# Antibody changes against a dioxygenase ferredoxin

A loop tryptophan, with a leucine beside it and glutamates nearby, marks this site on the ferredoxin subunit of the bifunctional 3-phenylpropionate/cinnamic acid dioxygenase from Actinomycetes. The binder is an antibody Fv. All structures and binding outcomes here are computed rather than measured.

Target sequence: MTYVKVCPLADVPADGALAVEVGDTPVAIARSGEDLYALNDICSHAEVSLSEGEVYDGTIECWLHGSCFDLRTGKPTNPPATQPVATYKVKVEDGDVYVSLGSDD

Starting design: VH: QVQLQESGPGLVKPSETLSLTCTVSGFSISYSGWHWVRQAPGKGLEWLGVIAGSTQIYYNTPFTSRLTISVDTSKNQFSLKLSSVTAADTAVYYCARLYQFVFAHWGQGTLVTVSS VL: EIVLTQSPDFQSVTPKEKVTITCRASQSVRNRLHWYQQKPDQSPKLLIKHATTLESGIPSRFSGSGSGTDFTLTINSLEAEDAATYYCQQTITPYTTFGQGTKLEIK

H: and L: mark the antibody's heavy and light chains, and target residues have no prefix. Numbering runs sequentially along each chain. Each round is compared with the working design, the best so far.

## Round 1: H:G33Y + H:L98E

What happens when a ring and an acid arrive beside W63?

The variant is predicted to bind far worse. H:G33 in CDR-H1 grazes W63 and H:L98 in CDR-H3 rests against it, but the changed antibody cannot be placed reliably. Crowding by tyrosine or a charge against the indole ring could be responsible.

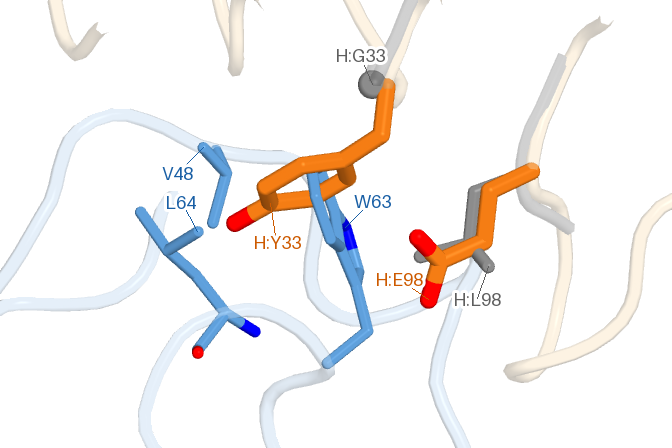
H:G33Y + H:L98E laid onto the earlier pose, with old side chains gray, new ones orange and target residues V48, W63 and L64 blue. Only one of the repeated predictions is pictured each time, with dashes for its possible hydrogen bonds; the description keeps to bonds found in a majority of the models.

## Round 2: H:Q56Y + H:R97D

How does a CDR-H2 tyrosine fare alongside a CDR-H3 charge reversal?

The pair comes out far behind in the prediction, with no dependable pose. H:Q56 only skims the target, whereas H:R97 forms a salt bridge with E52. Aspartate might repel that glutamate, though the tyrosine may also contribute.

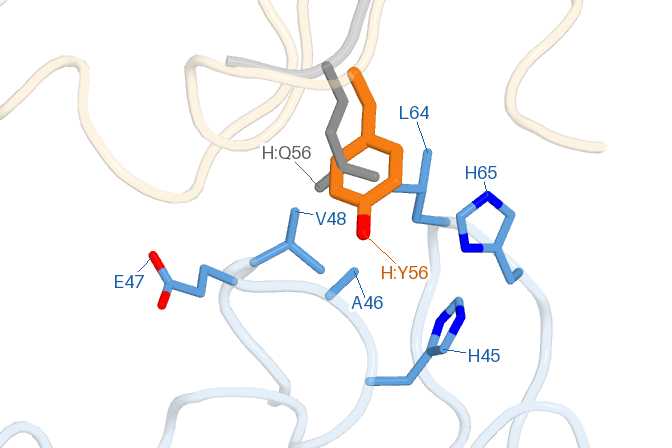
H:Q56Y near A46, E47, V48, L64 and H65.

## Round 3: L:P94I

Does replacing a CDR-L3 proline with isoleucine matter?

Predicted binding is about the same, so the change is set aside. Proline brushes L64 and H65, while isoleucine packs against W63 and L64. The added hydrophobic contact brings no clear gain on its own.

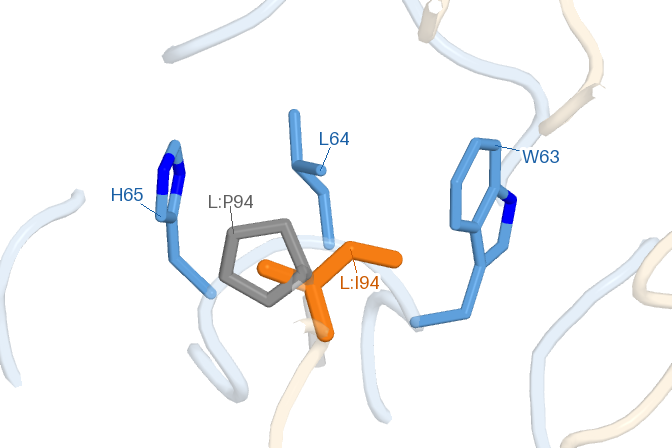
L:P94I beside W63, L64 and H65.

## Round 4: H:Y31F + L:T93D

What follows when CDR-H1 loses a hydroxyl and CDR-L3 takes an acid?

The prediction is roughly level, and the working design stays. Phenylalanine preserves tyrosine's packing with I42, V48 and S49 and its backbone hydrogen bond to S49. Aspartate gives up threonine's packing and its hydrogen bonds to the W63 and L64 backbone. New contacts, from L:R30 to Y56 and L:P94 to L64, may compensate.

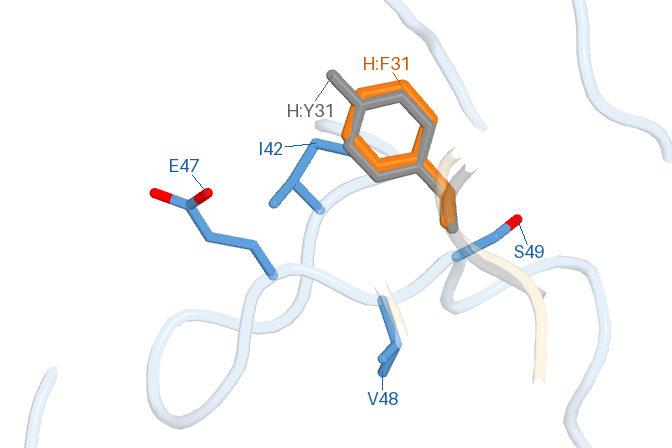
H:Y31F with I42, V48 and S49.

## Round 5: H:Q100R + L:P94I

What if the CDR-L3 isoleucine is paired with a CDR-H3 arginine?

The modelled interface improves, and both changes are carried forward. H:R100 keeps glutamine's backbone hydrogen bond to E52, adds a bond to the D15 backbone and takes over the E54 salt bridge from L:R32. L:I94 again meets W63 and L64. Since isoleucine alone is neutral, the arginine probably supplies the gain, by itself or through the pairing.

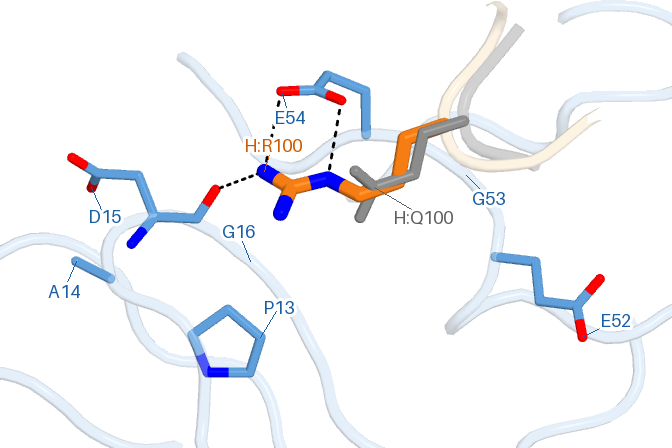
H:Q100R with D15, E52 and E54.

## Round 6: H:Y58N + H:R100E

Where do a smaller CDR-H2 residue and an acidic CDR-H3 residue leave the design?

It is far less likely to bind, by the model, and its placement becomes uncertain. The changes remove a tyrosine that lies against L64 and hydrogen-bonds to H65, along with the arginine that pairs with E54. Either loss could matter, as could repulsion from E52 and E54.

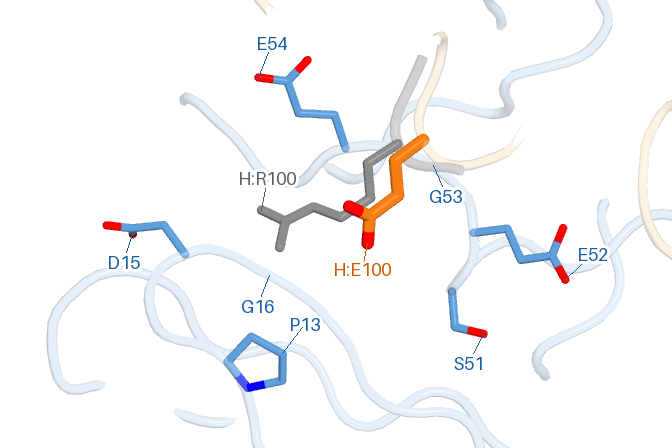
H:R100E near D15, E52 and E54.

## Round 7: L:R30W

How does tryptophan compare with arginine in CDR-L1?

Here it is computed to be strongly unfavorable. L:R30 hydrogen-bonds to Y56 and forms a salt bridge with E61, while tryptophan only packs against Y56. H:R100 also shifts from D15 and E54 to the backbones of A17 and S51, and L:R32 regains E54. That rearrangement may contribute to the loss.

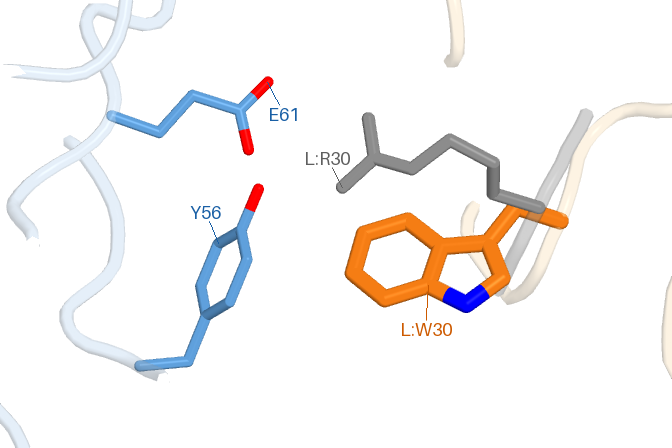
L:R30W beside Y56 and E61.

## Round 8: H:S30R

What does arginine do in place of a CDR-H1 serine?

The variant is predicted to bind better and becomes the working design. Neither residue touches the target consistently, so the contacts do not explain the gain. Long-range attraction to this acidic protein is one possibility.

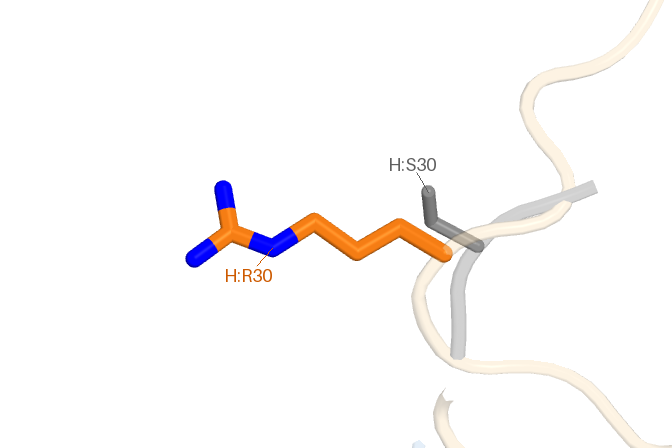
H:S30R, with no target residue close enough to draw.

## Round 9: H:F27L + H:Y31R

What comes of replacing two CDR-H1 rings?

The modelled interface deteriorates. H:L27 loses phenylalanine's faint touch on E52. H:R31 forms a salt bridge with D41 and a hydrogen bond to S49, but gives up tyrosine's packing with I42, V48 and S49 and its backbone bond. H:A52 also leaves L64. The new polar contacts apparently fail to repay the lost packing, though neither change is isolated.

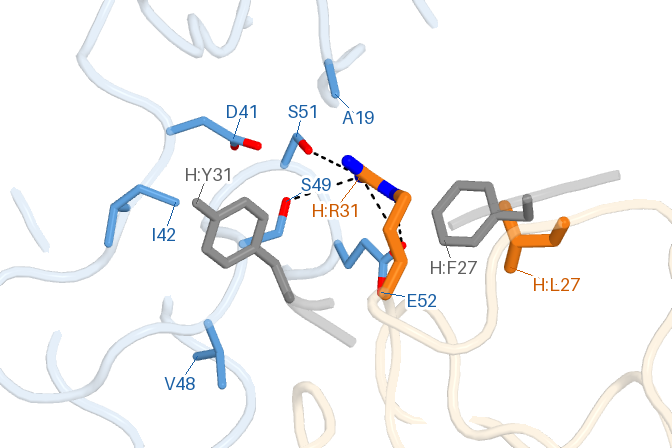
H:F27L + H:Y31R with D41, I42, V48, S49 and E52.

## Round 10: H:F101R + L:I94V

How do arginine in CDR-H3 and valine in CDR-L3 fare together?

They finish far behind in the prediction. H:F101 spreads across G53, E54, E61 and W63. Arginine packs only against W63, bonds to its backbone and pairs with E61, while L:R30 loses E61 and Y56. Valine keeps isoleucine's contact with L64 but not with W63. Reduced packing at either position may outweigh the new bonds.

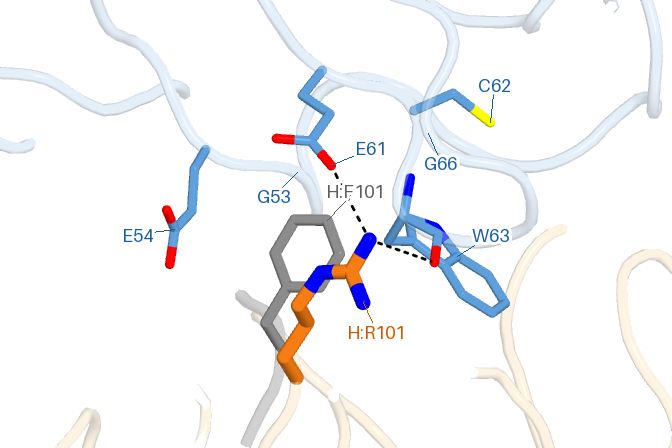
H:F101R with G53, E54, E61 and W63.

## Round 11: L:R30W

What does the CDR-L1 tryptophan do with H:R30 present?

This time it comes out ahead in the prediction and is kept. It again trades arginine's bonds to Y56 and E61 for packing against Y56, but H:R100 now holds on to D15 and E54. The background differs from round 7 only by H:S30R, so the effect appears to depend on context, though the contacts do not show how that residue acts.

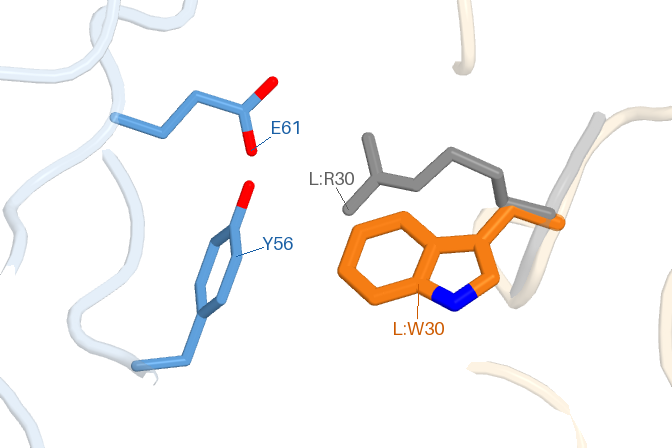
L:R30W with Y56 and E61.

## Round 12: H:R100G

What is the effect of removing this CDR-H3 side chain?

The design is predicted to bind worse. Glycine retains the backbone hydrogen bond to E52 but loses arginine's contacts with D15 and E54. L:R32 picks up the E54 salt bridge, which apparently does not make up the difference.

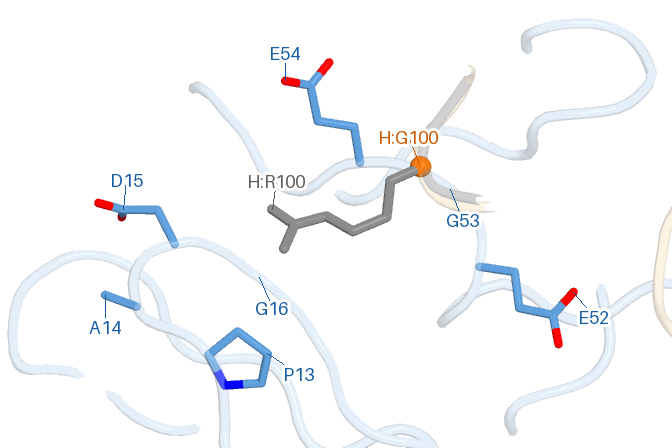
H:R100G near D15, E52 and E54.

## Round 13: H:G53A

Does one added methyl group in CDR-H2 make a difference?

It is computed to be highly unfavorable. Glycine lightly touches E47, V48 and W63. Alanine brushes only the first two, and H:Y31 loses its packing with V48. These modest shifts hardly explain so large a drop, but the loop may need glycine's small size or backbone freedom.

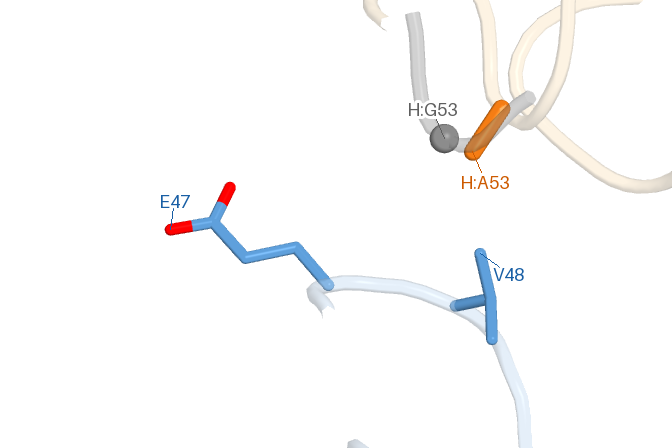
H:G53A beside E47 and V48.

## Round 14: H:A52G

What about removing a methyl group next door?

Binding becomes far less likely, by the model. Alanine nestles against W63 and L64, whereas glycine merely grazes V48 and W63. H:Q56 gains packing with A46 and L64, but the missing methyl probably leaves a gap at the hydrophobic center.

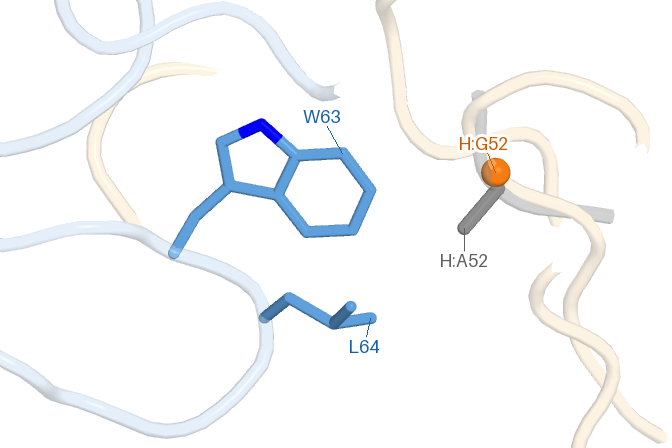
H:A52G beside W63 and L64.

## Round 15: H:R30Y

How does tyrosine compare with the CDR-H1 arginine?

It is predicted to bind far worse, and no reliable pose emerges. H:R30 has no lasting contact to lose, so the cause is unclear. A role for positive charge would fit arginine's lead over both serine and tyrosine.

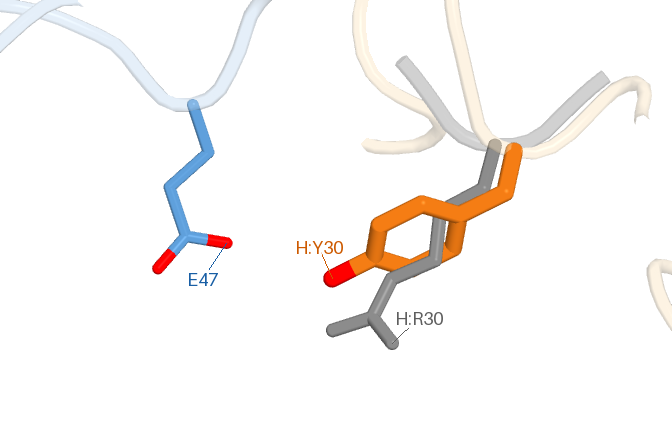
H:R30Y laid onto the earlier pose, near E47.

## Round 16: H:A52F + H:F101H

What happens with phenylalanine and histidine flanking W63?

The pair is computed to be very unfavorable, and the antibody's position is unresolved. Both original residues pack against W63. Phenylalanine may overfill alanine's space, and the more polar histidine may cover the H:F101 patch poorly, but their effects cannot be separated.

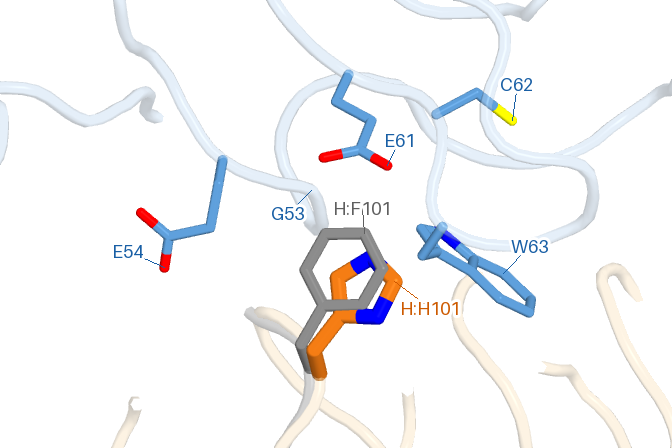
H:F101H laid onto the earlier pose, with G53, E54, E61 and W63.

## Round 17: H:G53S

How does serine fare in place of the CDR-H2 glycine?

It comes out behind in the prediction. Glycine's light contacts with E47, V48 and W63 disappear, and H:Q56 replaces H:A52 against L64. As with alanine, a side chain here may disturb the loop's fit.

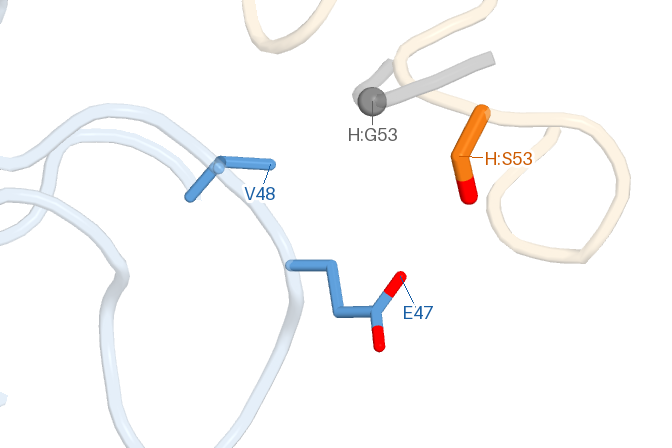
H:G53S near E47 and V48.

## The resulting design

The best design is that of round 11, carrying H:S30R + H:Q100R + L:R30W + L:P94I. It is predicted to bind far better than the start, with a confidently modelled interface.

Final sequence: VH: QVQLQESGPGLVKPSETLSLTCTVSGFSIRYSGWHWVRQAPGKGLEWLGVIAGSTQIYYNTPFTSRLTISVDTSKNQFSLKLSSVTAADTAVYYCARLYRFVFAHWGQGTLVTVSS VL: EIVLTQSPDFQSVTPKEKVTITCRASQSVWNRLHWYQQKPDQSPKLLIKHATTLESGIPSRFSGSGSGTDFTLTINSLEAEDAATYYCQQTITIYTTFGQGTKLEIK

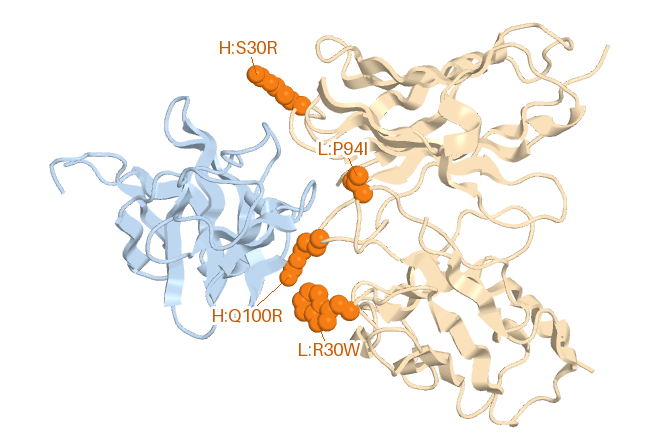
The whole final complex, with the target pale blue, the binder pale orange and side chains that differ from the start as orange spheres.

## What this target wants from a binder

The predictions favor close hydrophobic cover of W63 and L64: a small alanine at H:A52, aliphatic side chains at H:L98 and L:I94, and rings at H:F101 and H:Y58. H:Y31 covers I42, V48 and S49, where phenylalanine makes the same contacts. Several of these preferences rest on paired changes.

Around that center, they favor positive charge facing the glutamates: H:R97 with E52, H:R100 with E54 and L:R32 with E61. H:S32 and L:H50 add hydrogen bonds to E52 and E54, respectively. H:R30 is favored without direct contact, and L:W30 against Y56 comes out ahead only with it present.

The predictions argue against adding a side chain at H:G53, reducing H:A52 or H:R100 to glycine, or replacing H:R30 with tyrosine. They also disfavor the combinations that put acids into CDR-H3 or trade aromatic packing for a new salt bridge.